Peptide deformylase, the target here from Acinetobacter baumannii, poses a mixed chemical problem. Its site combines hydrophobic side chains with exposed backbone groups and several glutamates, so a binder has to cover greasy surface without leaving polar groups buried and unpartnered.

Target sequence: MALLPILSFPDPRLRTIAKPVEEVTDEIRQLAADMFETMYAAPGIGLAASQVDRHIQLIVMDLSESKDEPMVFINPKVTPLTEETQPYEEGCLSVPQIYDKVDRPSRVKIEAINLEGQAFEIEADGLLAVCIQHEMDHLNGKLFVDYLSPLKRQRVREKVEKIVRQREREKVAVKR

Starting binder, a 67-residue minibinder with three helices: QRLSERELRILEALAERYLEHFERRGSEEDREFARELYDAAMEFVEGYRRGESVDPSRFIAILMHFF

Modelled complex:
């Protein structure tokens, strides 16, 4: 398993539309494994293939405390189950240290394929509902910052670029 | 909105892992942010366990930093 580089806003590769997976192959299973390792090491609880420069419809997620409940969503389709929306304060591994409110449907139906190639369906609210909708945006080339005003989005861009530069300087300066 | 003990432990574990991750990585700003996030998570969990009036949407907000 390998650690994959995570793309940071405003990298234009984050805007690429993900293609459906036609067949769940051993290559797809290996990518999912690498994405889990990358997510856990970040650390994070969700990651879309778009964030690691792989433009297929693959999401990995683990919402457990002990990193022992991995979930995979291949070719996900997410459908609101209510007209009710709620504002959620969101962040992202691709937009470090930034969070702001985004309105999203509070309940959704998730249809997807697992690593065994089997279709499944879940109704979700709470954390899972927010997470899957956030990750779906990545597959469609969207980021949560797209919901912000142009002025706020520009301030976010400047802050993220500074953070990424500082992280790069620290990597060069620090021995592991 | 009622949170389970499991959900509280998820928040605690993630905040702790985030703090540990940046202990020797990233910039000083990353370490400061990780400490602030850890403190916010613990304050929320402790207040919720004591029965204090806390905003449940803050639970989700803190967790969303890990996506």
């Amino acid at each position: 398993m390998a650690l994959l580089p995570i793309l940071s806003f405003p990298d234009p590769r984050l805007r690429t539309i993900a293609k459906p997976v036609e067949e769940v192959t051993d290559e797809i299973r290996q990518l999912a494994a690498d994405m889990f390792e990358t997510m856990y090491a970040a650390p994070g609880i969700g990651l879309a293939a778009s964030q690691v420069d792989r433009h297929i419809q693959l999401i990995v997620m683990d919402l457990s405390e002990s990193k022992d409940e991995p979930m995979v969503f291949i070719n996900p389709k997410v459908t609101p189950l209510t007209e009710e929306t709620q504002p959620y304060e969101e962040g992202c591994l691709s937009v470090p240290q930034i969070y702001d409110k985004v309105d999203r449907p509070s309940r959704v139906k998730i249809e997807a394929i697992n690593l065994e190639g089997q279709a499944f369906e879940i109704e979700a609210d709470g954390l899972l509902a927010v997470c899957i909708q956030h990750e779906m945006d990545h597959l469609n080339g969207k980021l949560f910052v797209d919901y912000l005003s142009p002025l706020k989005r520009q301030r976010v861009r400047e802050k993220v670029e500074k953070i990424v530069r500082q992280r790069e300087r620290e990597k060069v300066a620090v021995k592991r | 909105q009622r949170l389970s003990e499991r959900e509280l432990r998820i928040l605690e574990a993630l905040a702790e892992r985030y703090l540990e991750h940046f202990e020797r990585r990233g910039s000083e700003e990353d370490r400061e942010f990780a400490r602030e996030l850890y403190d916010a998570a613990m304050e929320f969990v402790e207040g919720y366990r004591r029965g204090e009036s806390v905003d449940p949407s803050r639970f989700i907000a803190i967790l969303m930093h890990f996506f």

All structures and outcomes here are computed, with no confirmation by experiment. Each variant is made from the best design so far and compared with it.

## Variant 1: A61R

If A61R were made, would binding suffer?

Prediction: No, it would improve slightly. Alanine in binder helix 3 touches target E89, while the longer arginine also reaches target Y99, which may help a little. Some helix 1 contacts with target S64 and E65 disappear. The change is carried forward.

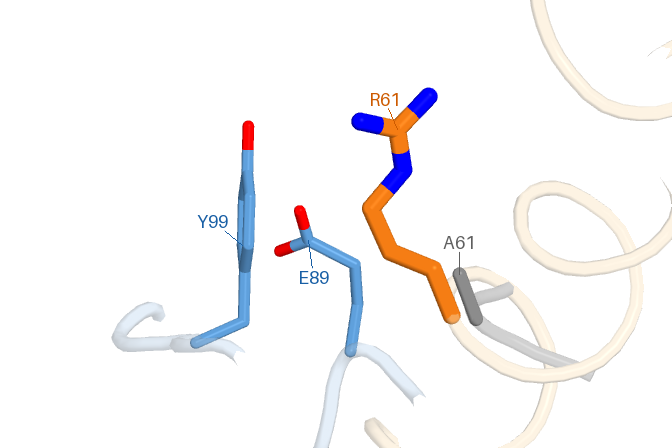
A61R beside target E89 and Y99, with the old side chain gray, the new one orange and target residues blue. Here and below, any dashes link polar atoms that lie close in one sampled model; only those that persist from model to model count as bonds in the text.

## Variant 2: E29G/F67M

What is E29G/F67M likely to do to binding?

Prediction: Likely diminish it. Binder E29 only grazes the target, whereas the terminal F67 rests against target I45, C131 and H134. The variant cannot be placed reliably, so contacts cannot explain the loss or assign it to either change. Both are dropped.

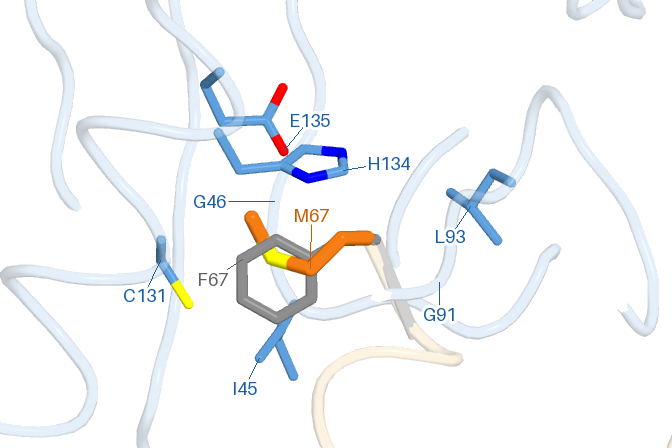
F67M among target I45, L93, C131 and H134.

## Variant 3: E29Q/F33H

Weaker or stronger: the binder with E29Q/F33H?

Prediction: Weaker. These helix 2 changes remove a peripheral charge and replace the phenyl ring lying against target Q97 with a smaller, more polar ring. The bound arrangement is too uncertain to show a cause, and neither change is kept.

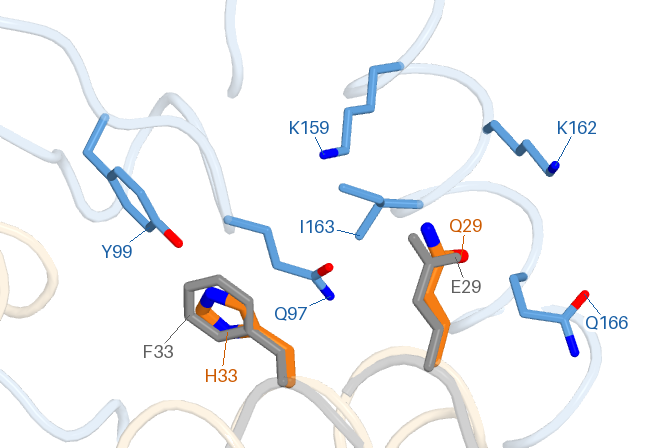
E29Q/F33H near target Q97, Y99, I163 and Q166.

## Variant 4: H65W

Would binding suffer with H65W?

Prediction: Yes, it would. The helix 3 histidine only brushes target L93, Q97 and Y99. Tryptophan presses against the latter two and hydrogen-bonds to Y99, so the added contacts do not explain the loss. Its bulk may carry a cost. Histidine stays.

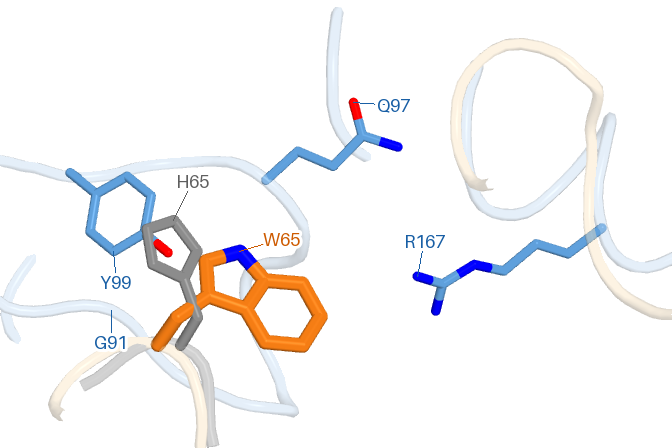
H65W beside target G91, Q97, Y99 and R167.

## Variant 5: F67M

What is F67M alone likely to do to binding?

Prediction: Likely diminish it. Methionine keeps the contacts with target I45, C131 and H134 and adds E135, but a backbone hydrogen bond to target L93 gives way to one with Q51. Helix 1 contacts also shift, leaving the cause unclear. The change is set aside.

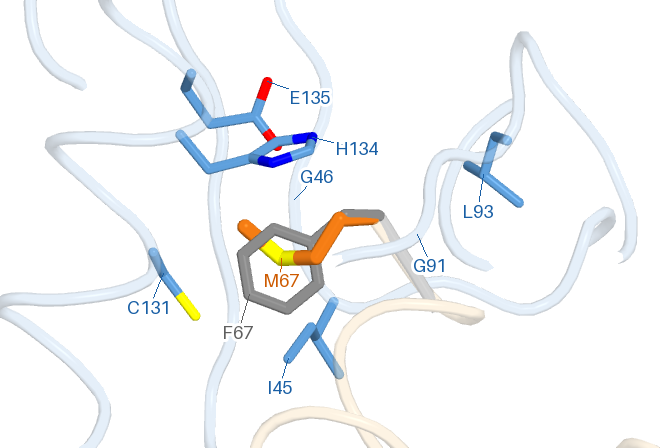
F67M among target I45, C131, H134 and E135.

## Variant 6: A13N

Weaker or stronger: the binder with A13N?

Prediction: Neither. Alanine in helix 1 touches target E65, and asparagine hydrogen-bonds to that residue's backbone. Binder H21 meanwhile loses its bond to target A42, so gains and losses may cancel. Alanine stays.

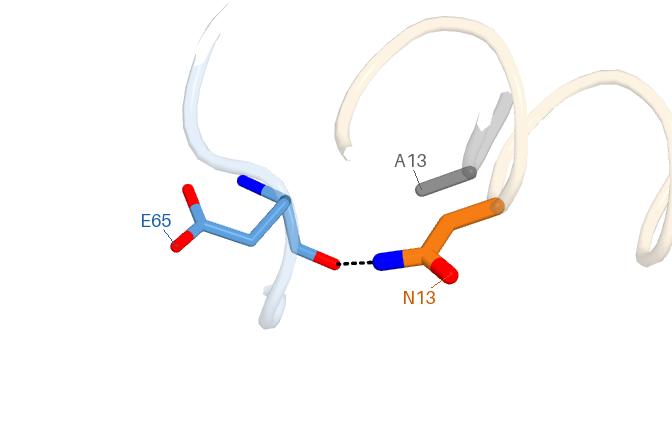
A13N next to target E65.

## Variant 7: I10L/E28S

If I10L/E28S were made, would binding suffer?

Prediction: No, it would actually improve. In helix 1, leucine settles against target L63, which isoleucine hardly reaches, and binder R17 gains a hydrogen bond to the backbone of target E65. Binder position 28 has no lasting contact before or after. Leucine's branching may fit better, but the two effects cannot be separated. Both changes are carried forward.

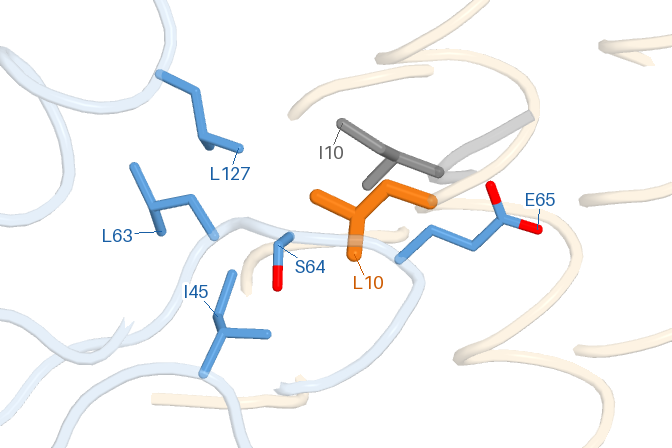
I10L near target I45, L63, S64 and E65.

## Variant 8: F67R

What is F67R likely to do to binding?

Prediction: Likely nothing. Arginine keeps phenylalanine's contacts with target I45 and C131, loses L127, and adds a salt bridge to E135 and hydrogen bonds to H134 and the C131 backbone. The cost of stripping water from its charge may offset those bonds. It is not adopted.

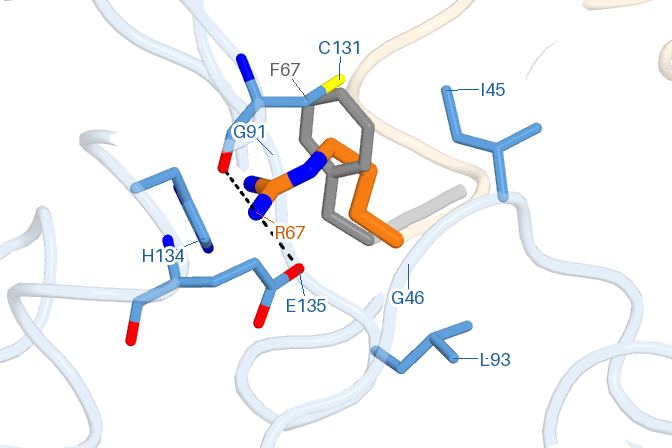
F67R among target I45, C131, H134 and E135.

## Variant 9: H65M

Weaker or stronger: the binder with H65M?

Prediction: Neither. Histidine now lies against target Y99, and the flexible methionine reaches both Y99 and Q97. Covering more of this patch seems to bring little, so histidine remains.

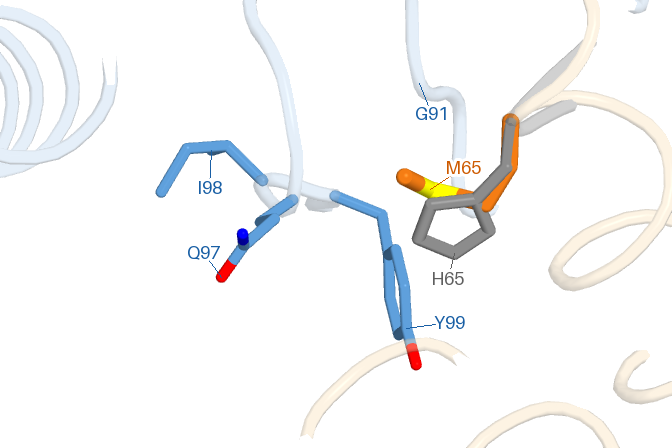
H65M beside target Q97, I98 and Y99.

## Variant 10: R61K

Would binding suffer with R61K?

Prediction: No, it would hold steady. Lysine preserves the salt bridge to target E89 and the packing against Y99, but loses arginine's hydrogen bond to that tyrosine. The bond therefore appears dispensable. Arginine stays.

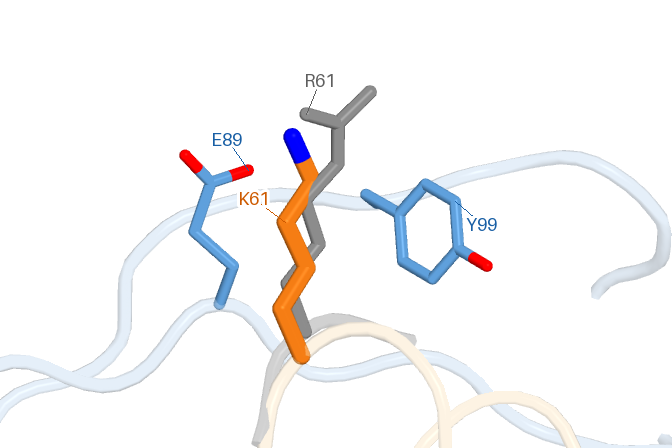
R61K beside target E89 and Y99.

## Variant 11: R6H/E29Q

What is R6H/E29Q likely to do to binding?

Prediction: Likely nothing. Binder position 6, in helix 1, trades a salt bridge with target E69 for a hydrogen bond to the target L63 backbone and contact with S64. Glutamine at binder position 29 hydrogen-bonds to target Q97, which glutamate only skims. These exchanges may balance, and neither change is kept.

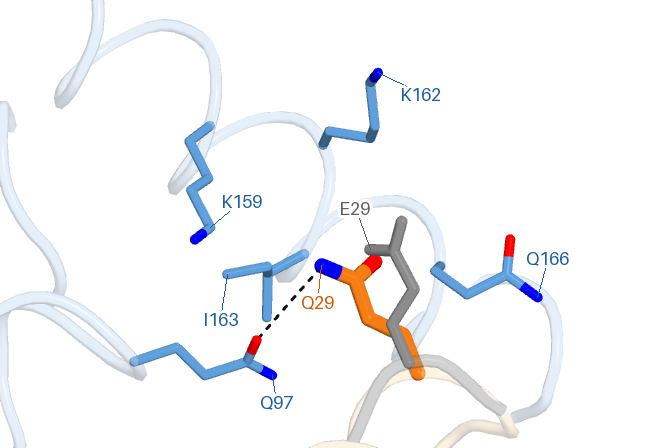
E29Q near target Q97, K162, I163 and Q166.

## Variant 12: R61A

Weaker or stronger: the binder with R61A?

Prediction: Neither. Alanine still touches target E89 but gives up the salt bridge and all contact with target Y99. Despite its slight earlier benefit, arginine seems inessential here, perhaps because new contacts, such as binder S57 against target Y88, compensate. The reversal is not adopted.

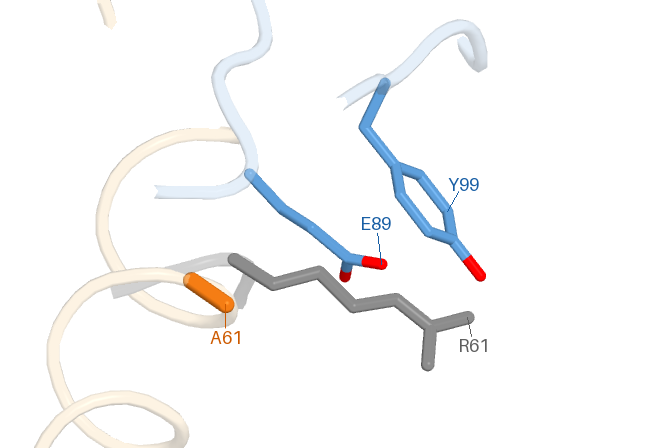
R61A beside target E89 and Y99.

## Variant 13: F33I/R61L

If F33I/R61L were made, would binding suffer?

Prediction: Yes, it would. Isoleucine still touches target Q97, and leucine touches target E89 and Y99 without arginine's polar bonds. Since alanine forgoes those bonds harmlessly, the lost aromatic ring or a larger greasy group beside E89 is a likelier cause, though neither is isolated. Both changes are dropped.

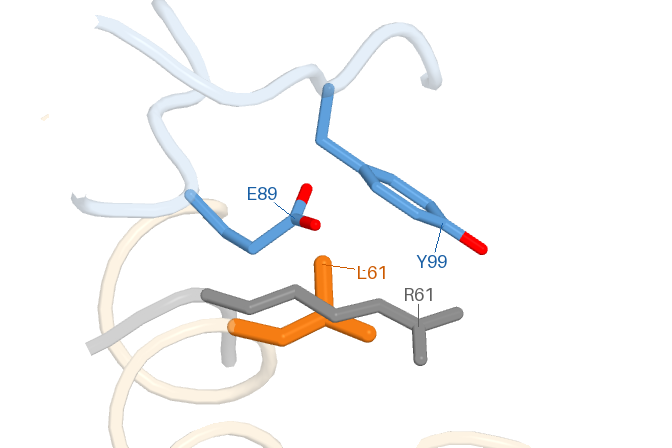
R61L beside target E89 and Y99.

## Variant 14: M64Y

What is M64Y likely to do to binding?

Prediction: Likely diminish it. Methionine in helix 3 lies against target E89, E90, V130 and H134. Tyrosine adds target Y88, G91 and a hydrogen bond to E90 but loses H134. The large, rigid ring may fit this space poorly. Methionine stays.

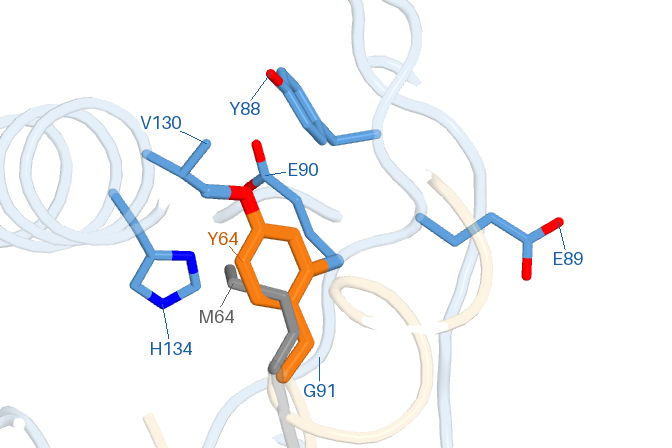
M64Y among target Y88, E90, V130 and H134.

## Variant 15: F67M

Weaker or stronger: the best design so far with F67M?

Prediction: Slightly stronger. Methionine retains target I45 and C131 and gains H134, while losing L127 and the backbone bond to L93. The same change is unfavorable in variant 5, before I10L/E28S, so its effect appears to depend on the rest of the binder. The contacts do not show why. This time it is carried forward.

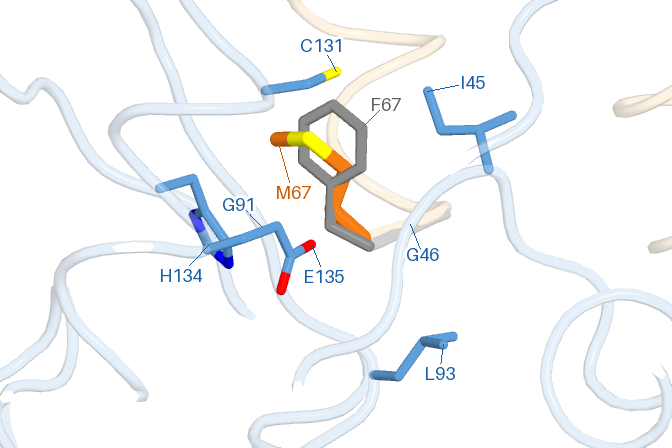
F67M among target I45, L93, C131 and H134.

## Variant 16: P56Y

Would binding suffer with P56Y?

Prediction: No, it would improve. Proline in helix 3 has no lasting target contact, whereas tyrosine lies against target Y88 and G126 and hydrogen-bonds to the L127 backbone. Binder S57 and F59 also gain contacts. A ring with a polar tip probably suits this mix of packing surface and exposed backbone. The change is kept.

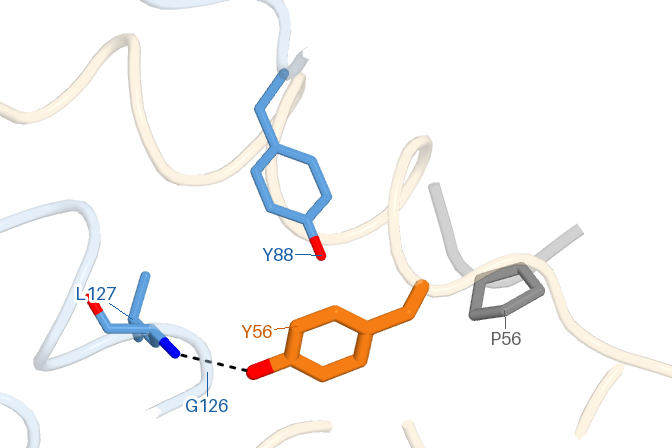
P56Y beside target Y88, G126 and L127.

## Variant 17: L63I/F66H

What is L63I/F66H likely to do to binding?

Prediction: Likely enhance it. In helix 3, binder position 63 touches target L127 with either side chain. Histidine at binder position 66 preserves the packing against target G44 and I45 and the backbone bond to I45, and replaces packing against P43 with a hydrogen bond to its backbone. That bond may contribute, but neither change is tested alone. Both are carried forward.

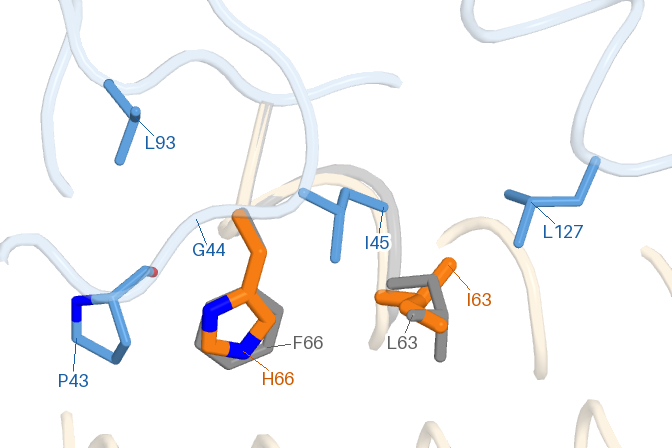
L63I/F66H near target P43, G44, I45 and L127.

## Variant 18: M64S

Weaker or stronger: the binder with M64S?

Prediction: Neither. Serine gives up methionine's contacts with target V130 and H134 but hydrogen-bonds to the backbone of target E89 and G91. Polar bonding plausibly makes up for the lost packing. Methionine stays.

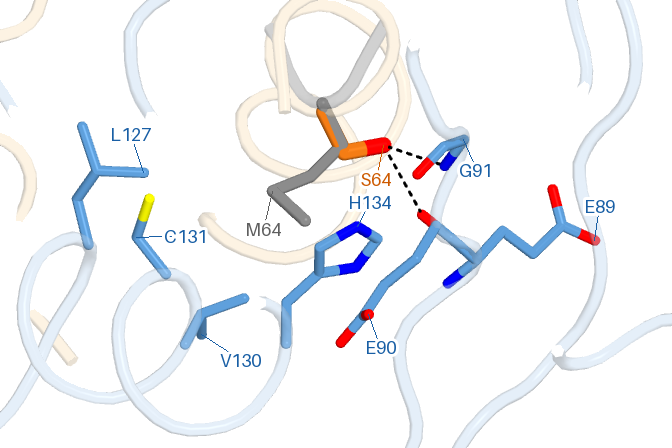
M64S among target E89, G91, V130 and H134.

## What the predictions favor

The best design overall is variant 17, which carries I10L/E28S/P56Y/A61R/L63I/F66H/F67M. It is predicted to bind far better than the start, with a confidently modelled interface.

Final sequence: QRLSERELRLLEALAERYLEHFERRGSSEDREFARELYDAAMEFVEGYRRGESVDYSRFIRIIMHHM

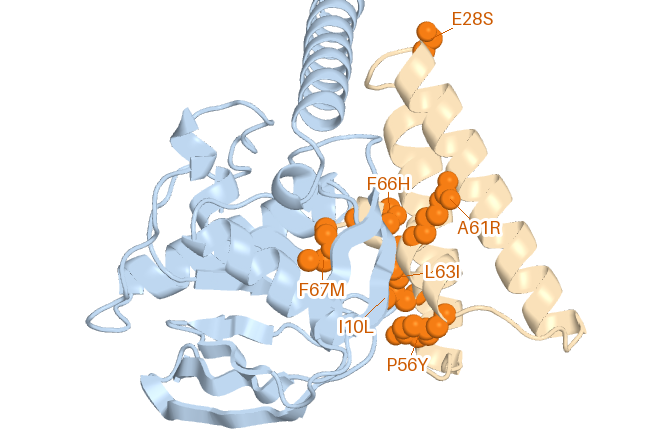
The final complex, with the target pale blue, the binder pale orange and side chains that differ from the start as orange spheres.

Helix 3 and the binder's terminus carry much of the modelled interface. The predictions favor tyrosine at binder position 56, with hydrophobic residues at 59, 60 and 63 covering target L127. They favor histidine at 66, near the target backbone, when paired with isoleucine at 63. Binder position 64 accepts flexible methionine or small, hydrogen-bonding serine. At 67, arginine matches phenylalanine, and methionine's slight edge depends on the surrounding design. Position 61 tolerates arginine, lysine or alanine.

The other helices supply support. Leucine at binder position 10, favored together with serine at 28, meets target L63, while binder D30 pairs with target R167 and binder F33 covers target Q97.

The predictions argue against larger rings at binder positions 64 and 65 and, less firmly, against replacing F33, which is changed only in pairs. They favor side chains that fit the available space, since extra hydrogen bonds or salt bridges alone often bring no predicted gain.